Q: The target is a MaoC-like domain-containing protein from Rhodospirillales.

Target sequence: MAGLSVGERFEQVVTFDEAGARAFAALVGDFNPAHHDEDFASKGRFGGLIISGTQSTGMMMAMTATYLAGKGKALGLDYSFKFRKAVRMGESVTMAWEVTHVTAKPGLGDIIDMTGTLTVHSTGEVAVTGTGKAVLLADQAAE

Starting minibinder: DDDDDDDGDFVFTVRFLTTLDGGKLTLTVTVTPDNPTDDEELKQLLRDQKQSFKRFARLMFPALS

Computed backbone of the complex, before any changes:
């Protein structure tokens, strides 16, 4: 098994194009004008349209699911995200996770603890910090 | 200072917790504002984000409620 090690890090670069970000906000039912009304948003505290927080968290959690799927079957258990700054539509970001603990649970698999960040390229600021816990399930009992 | 973000924080925390309850997976989503604000636009944004996280959870996991 190609398990995970403490300190292991994985990342991706994401660009939040306006069309996709507005569509995501609408899909989840987030109709706040900061995500949809360019005139309202340009006059607001953020100076333009911002992404829904559901998009960034959804993508960061999915990122762990995709990475762990390359190792085996996985299930997310506990994720927490602190939103520090809004992210403007059109921005590029790096979403990154680092494994902080790996705990073997006989009969279940490995419990993986991770910390994550979303860093905005244009400002260098960390807009979201997070923690994640997932399980890499052991192979099923023998055939 | 032309930056209206005095302490650098536009803050709330969201948690997604999956539990096994009677053989059924349950996803619980909790949204907690971390700092109070008097800005009505920001208050409304946070209120709308809370509802959006709840809707997101139900759309992704309709059998988990």
């Amino acid at each position: 098994m190609a398990g995970l090690s403490v300190g292991e890090r994985f990342e991706q670069v994401v660009t939040f194009d306006e069309a996709g970000a507005r569509a995501f906000a609408a899909l989840v039912g987030d109709f706040n004008p900061a995500h949809h009304d360019e005139d309202f948003a340009s006059k607001g505290r953020f100076g333009g349209l911002i992404i829904s927080g559901t998009q960034s968290t959804g993508m960061m959690m999915a990122m762990t699911a995709t990475y762990l799927a390359g190792k085996g079957k996985a299930l997310g258990l506990d994720y927490s995200f602190k939103f520090r700054k809004a992210v403007r539509m059109g921005e590029s970001v790096t979403m990154a996770w680092e494994v902080t603990h790996v705990t073997a649970k006989p009969g279940l698999g490995d419990i993986i603890d991770m910390t994550g960040t979303l860093t905005v390229h244009s400002t260098g600021e960390v807009a979201v910090t997070g923690t994640g816990k997932a399980v890499l399930l052991a192979d099923q009992a023998a055939e | 200072d032309d930056d209206d973000d005095d302490d650098g924080d536009f803050v709330f925390t969201v948690r997604f917790l999956t539990t096994l309850d009677g053989g059924k997976l349950t996803l619980t989503v909790t949204v907690t504002p971390d700092n109070p604000t008097d800005d009505e636009e920001l208050k409304q944004l946070l209120r709308d984000q809370k509802q959006s996280f709840k809707r997101f959870a139900r759309l992704m996991f309709p059998a988990l409620s």

Nothing here has been measured, and every structure and effect on binding is a model's prediction.

What does the first trial, F16→N, do to the binder?

A: Predicted affinity falls sharply, so the starting design remains the parent. Binder F16 sits on the first strand, pairing its backbone with target Y79 and resting its ring against M61, Y79 and F81. With asparagine, the model cannot place the binder reliably. A small polar side chain is probably a poor substitute in such hydrophobic surroundings.

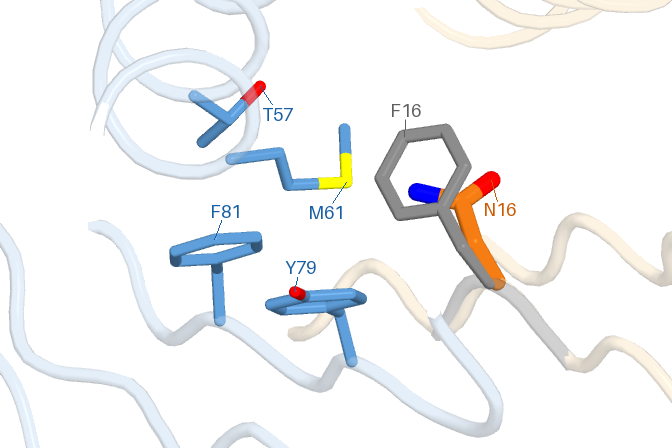
F16→N beside target T57, M61, Y79 and F81, with the old side chain gray, the new one orange and target residues blue. Each close-up shows one of several predicted models, with close polar atoms joined by dashes; some don't hold up in repeat predictions, and the text doesn't count them.

Q: What about F53→H, in the binder's helix?

A: Predicted affinity rises a great deal, and this becomes the parent. The phenylalanine lay against target G53, T54, T57 and F83. Histidine keeps all but F83 and adds a hydrogen bond to T57, suggesting that a polar ring suits this threonine-lined spot. Elsewhere, binder D34 gains a salt bridge with target K82, while binder F10 and V14 lose some packing.

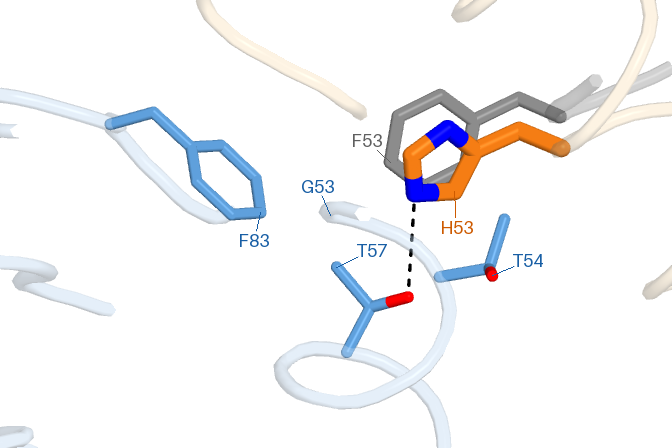
F53→H with target G53, T54, T57 and F83.

Q: How does L42→I/F56→K fare?

A: It is predicted to bind far more weakly and is dropped. In the parent's helix, L42 touches target R45 and F46, and F56 covers target V28 and G58. The variant has no dependable placement. Lysine brings a charge to a nonpolar patch, and beta-branched isoleucine is less comfortable in a helix, so either could be responsible.

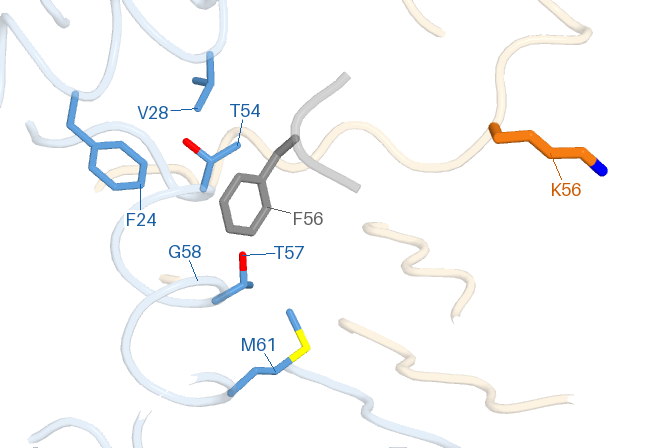
F56→K, with the variant laid onto the earlier design's pose, near target V28, T54, G58 and M61.

Q: And L42→P/R55→F?

A: The predicted effect is strongly negative, and the parent stays. Binder P42 still meets target R45 but loses F46, and proline can disturb a helix. Binder F55 keeps the contact with target V28 but cannot make arginine's hydrogen bond to the G29 backbone. A new salt bridge from binder D9 to target R45 evidently does not compensate.

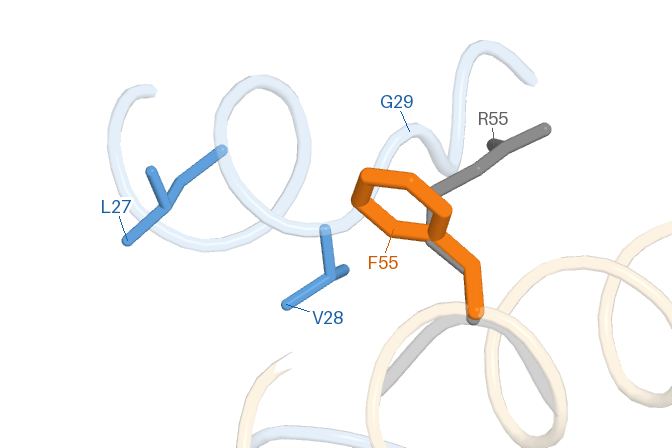
R55→F with target L27, V28 and G29.

Q: What comes of D7→P/F12→Y/D48→S/Q49→E?

A: Predicted affinity increases, and all four edits are carried forward. Binder position 7 has no lasting contact either way, Y12 keeps the backbone pairing and packing with target F83, and S48 keeps the hydrogen bond to target N32. Binder E49 still bonds to the target's G53 backbone, though it trades a hydrogen bond with D30 for an awkward closeness of negative charges. Binder E41 newly settles against target G44 and R45, bonding to the R45 backbone. That may help, but no single edit can take the credit.

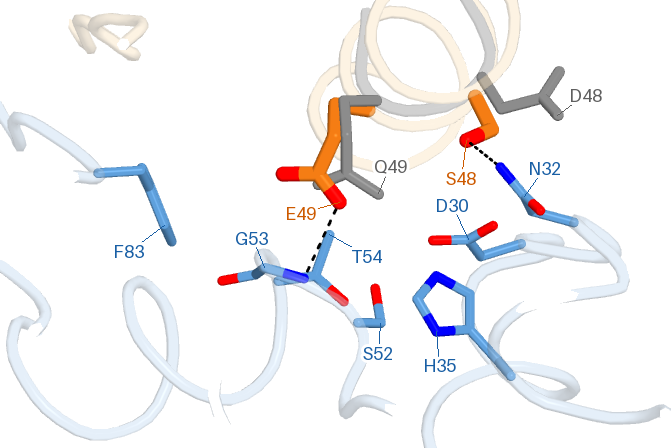
Q49→E and D48→S near target D30, N32, H35 and G53.

Q: What happens with D9→S?

A: Predicted affinity is essentially unchanged, so the parent is kept. Binder D9, in the opening loop, forms a salt bridge with target K85, whereas serine finds no regular partner. The bridge seems to be worth little, as is common for charge pairs exposed to water.

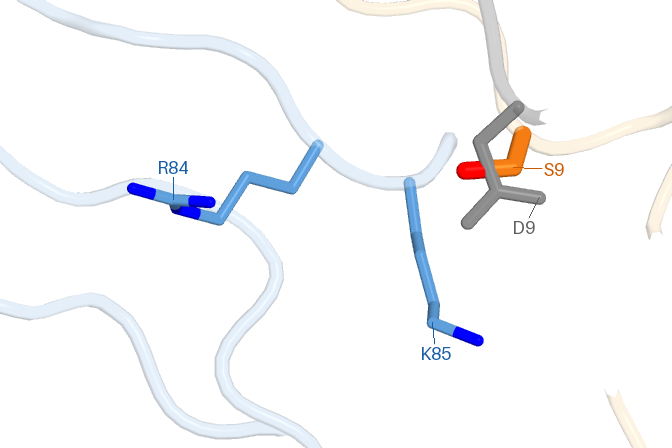
D9→S with target R84 and K85.

Q: How about D5→S/E41→I/F56→L/L64→R?

A: Predicted affinity decreases steeply, and the set is discarded. Binder positions 5 and 64 stay clear of the target. Binder L56 keeps target V28 and G58 and adds T54. Binder I41, however, gives up target G44 and R45, including the hydrogen bond, and only grazes F40. Binder S48 also switches its bond from target N32 to D30. Losing the glutamate's hold is a plausible cause, though it is not isolated.

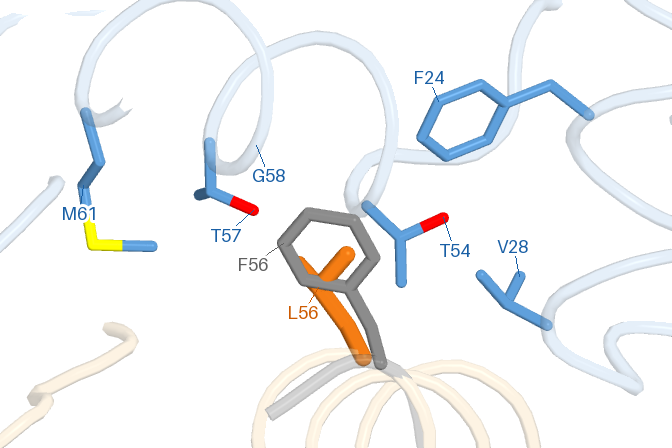
F56→L among target F24, V28, T54 and G58.

Q: What does D5→Y/F10→E/F16→S/Q44→D do?

A: The predicted effect is negative and large, so the parent stands. The model finds no trustworthy arrangement for this complex. In the parent, binder D5 is free, F10 brushes target F83 and R84, and Q44 touches target N32. Binder F16 has much more to lose, lying against target T57, M61, Y79 and F81. It is the likeliest culprit, since another small polar residue there was enough to unsettle the complex.

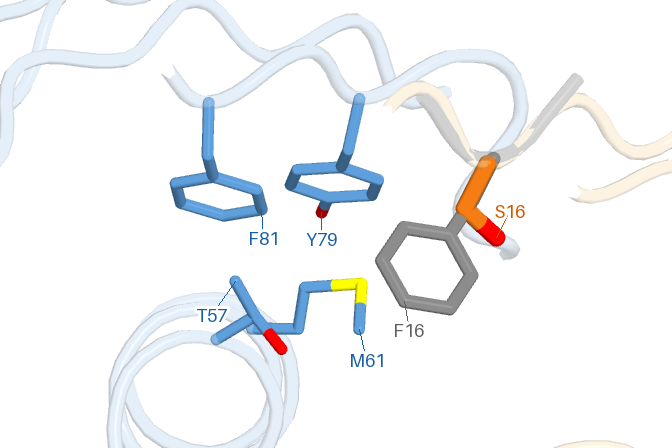
F16→S with target T57, M61, Y79 and F81.

Q: And F10→V alone?

A: The variant is predicted to bind more weakly and is not kept. In the binder's opening loop, phenylalanine only skims target F83 and R84, while valine rests against F46 and makes a backbone hydrogen bond with R84. That looks like a gain, so the contacts do not explain the result.

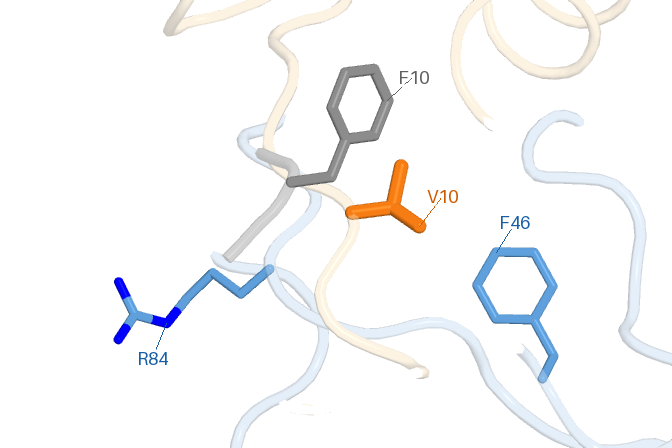
F10→V with target F46 and R84.

Q: What follows from D9→N/L25→F/E41→D/E49→D?

A: Predicted affinity falls a long way, leaving the parent in place. Binder N9 loses the salt bridge to target K85, which seemed dispensable earlier, and F25, on the second strand, gains a contact with target L75. Both helix glutamates become one carbon shorter. Binder D41 keeps target R45 but misses G44. Binder D49 loses the bond to the target's G53 backbone while staying near the negative D30. Retaining the repulsion without the bond may be particularly costly.

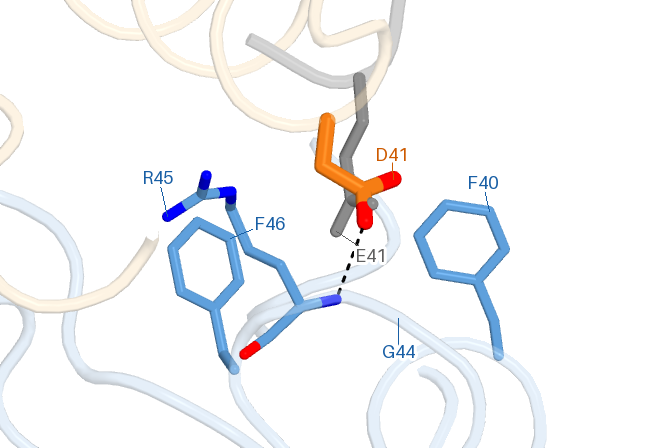
E41→D with target F40, G44, R45 and F46.

Q: What about D1→N?

A: Predicted affinity holds about level, and the edit is not adopted. Neither residue at the binder's N-terminus keeps contact with the target, so this charge appears to matter little.

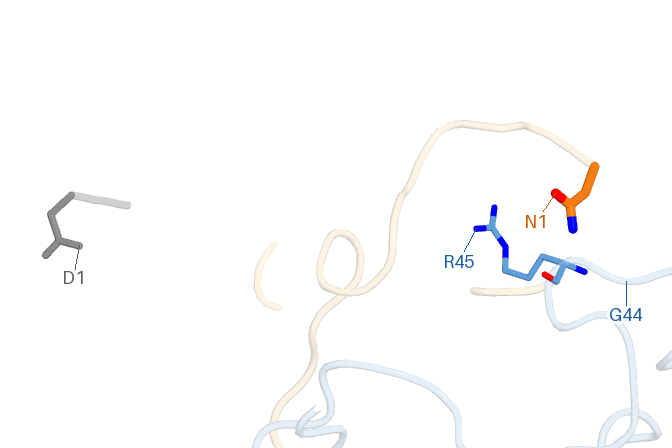
D1→N, with the old binder laid onto the new pose, near target G44 and R45.

Q: And L20→Y?

A: The predicted effect is neutral, and the parent is retained. Binder position 20 is on the first strand but beyond the stretch that pairs with the target, and neither leucine nor tyrosine finds a lasting partner there.

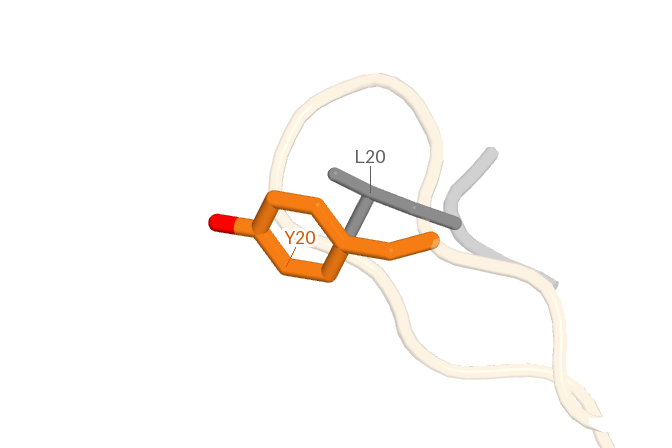
L20→Y, with no target residue close enough to draw.

Q: How does G8→N/F56→L turn out?

A: This design is predicted to bind more tightly and becomes the parent. Binder position 8 stays off the target. Binder L56 keeps target V28 and G58 and adds T54, while binder S52 gains target V28 and binder M60 gains target G58 and M61. The smaller hydrophobic side chain may let the helix sit closer, although N8 could also contribute. This suggests that the earlier set containing F56→L suffered from its other edits.

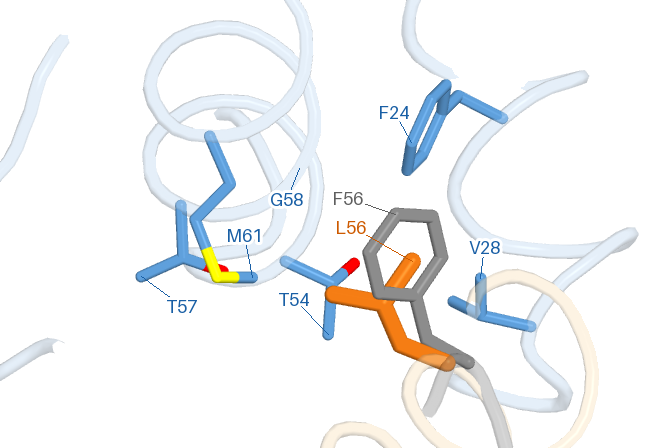
F56→L with target V28, T54, G58 and M61.

Q: What about V11→Q/R15→K/T18→N/E49→R?

A: Predicted affinity decreases greatly, and none of these is kept. Binder Q11 touches target R84 in place of K82, K15 loses the salt bridge to target D78 and meets S80, and N18 still hydrogen-bonds to target L77. Arginine at binder position 49 might seem a natural partner for target D30, but it only grazes it and loses the bond to the G53 backbone. Binder E41 also lets go of target G44 and R45. The damage could come from strand, helix or both.

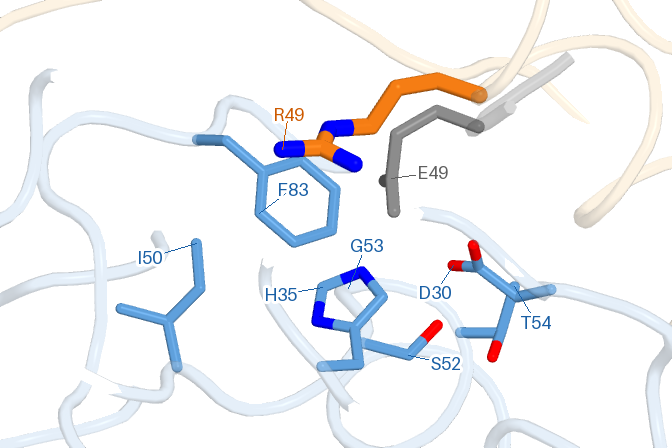
E49→R near target D30, H35, I50 and G53.

Q: What does L42→V do?

A: There is little change in predicted affinity, so the parent stays. Binder V42 touches target R45 just as leucine does. Binder L45 loses target F46, while binder P7 picks up F46 and a hydrogen bond with R45, perhaps an even trade. Tolerance of valine also hints that lysine, more than isoleucine, was the problem in L42→I/F56→K.

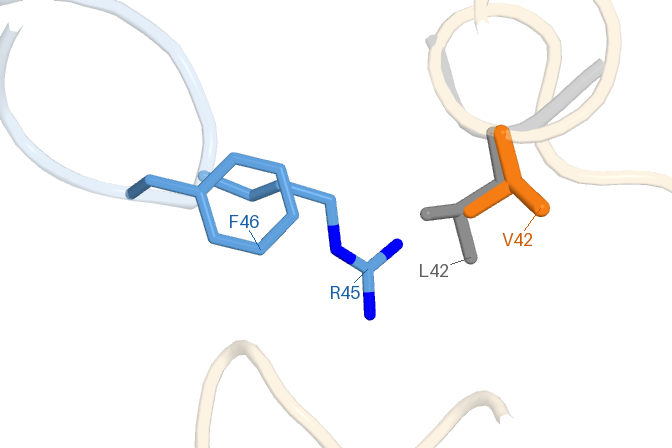
L42→V with target R45 and F46.

Q: And F10→V/T18→I?

A: The predicted effect is negative, and both edits are dropped. Binder I18 preserves the backbone pairing and packing with target L77. Binder V10 touches target F46 and F83 through A86, again bonding to the R84 backbone. But binder V11 loses target K82, and binder D6 comes near the like-charged target E125. As with F10→V alone, extra loop contacts do not bring higher predicted affinity.

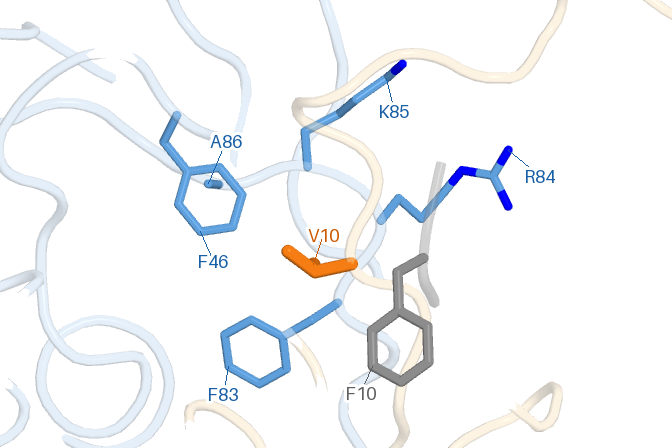
F10→V with target F46, F83, R84, K85 and A86.

Q: How does D1→Q/Q51→S fare?

A: Predicted affinity stays about the same, as does the parent. Binder position 1 remains free, and serine at helix position 51 gives up only a glancing touch on target G29. Neither appears to support the interface.

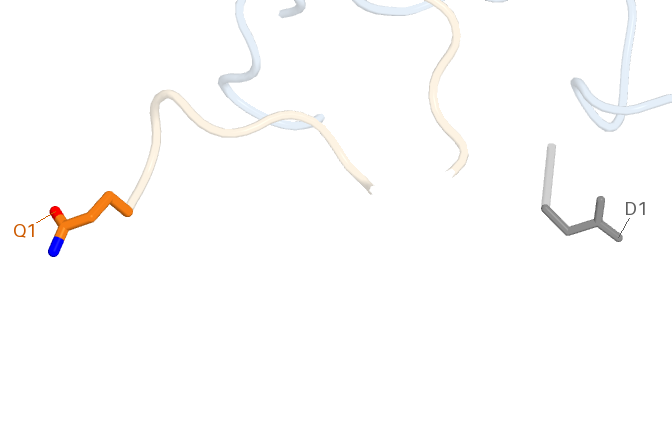
D1→Q, with the old binder laid onto the new pose and no target residue close enough to draw.

Q: What comes of L17→F/L45→M/E49→R/L56→F?

A: It is predicted to bind much more weakly and is set aside. Binder F17 and F56 touch the same target residues as the leucines they replace, but M45 loses target F46. Binder R49 lacks the bond to the target's G53 backbone and merely brushes N32 and I50. Binder E41 again loses target G44 and its bond to R45. Both variants with R49 share these losses, which casts suspicion on the arginine without isolating it.

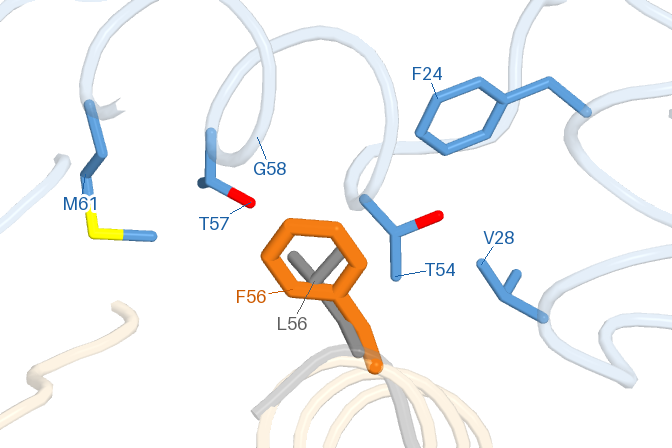
L56→F with target F24, V28, T54 and G58.

Q: Which design is best overall?

A: The one formed by G8→N/F56→L. Relative to the start it carries D7→P/G8→N/F12→Y/D48→S/Q49→E/F53→H/F56→L, and it is predicted to bind far more tightly, with a confidently modelled interface.

Final sequence: DDDDDDPNDFVYTVRFLTTLDGGKLTLTVTVTPDNPTDDEELKQLLRSEKQSHKRLARLMFPALS

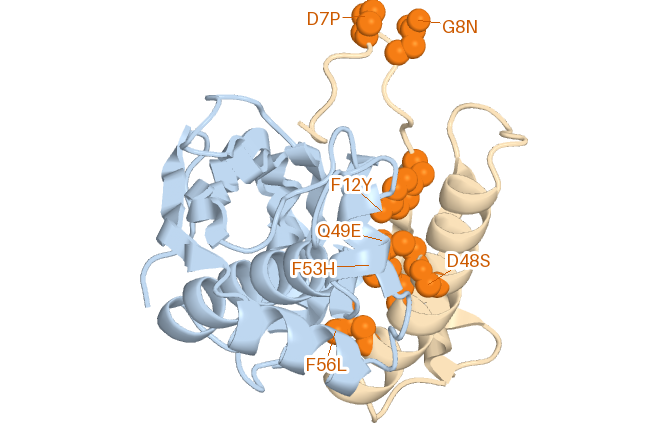
The whole final complex, with the target pale blue, the binder pale orange and side chains that differ from the start as orange spheres.

Q: What does this target want from a binder?

A: The predictions favor a strand and a helix working together. Binder positions 12, 14, 16 and 18 pair their backbones with target F83, F81, Y79 and L77. Position 16 appears to need a large hydrophobic side chain such as phenylalanine, and R15 supplies a salt bridge to target D78.

On the binder's helix, the clearest gain is histidine at 53, hydrogen-bonded to target T57. With less certainty, since they were edited in groups, the predictions favor leucine at 56 against target V28, T54 and G58, glutamate at 41 beside target G44 and R45, and a side chain at 49 that can bond to the target's G53 backbone, as glutamate and glutamine do.

They disfavor small polar residues at binder position 16 and valine at 10, despite its added contacts. Proline at 42, aspartate or arginine at 49 and lysine at 56 are also suspect, though each was tried only alongside other edits. Binder positions 1, 9, 20 and 51 tolerate the changes tried, with little effect on predicted affinity.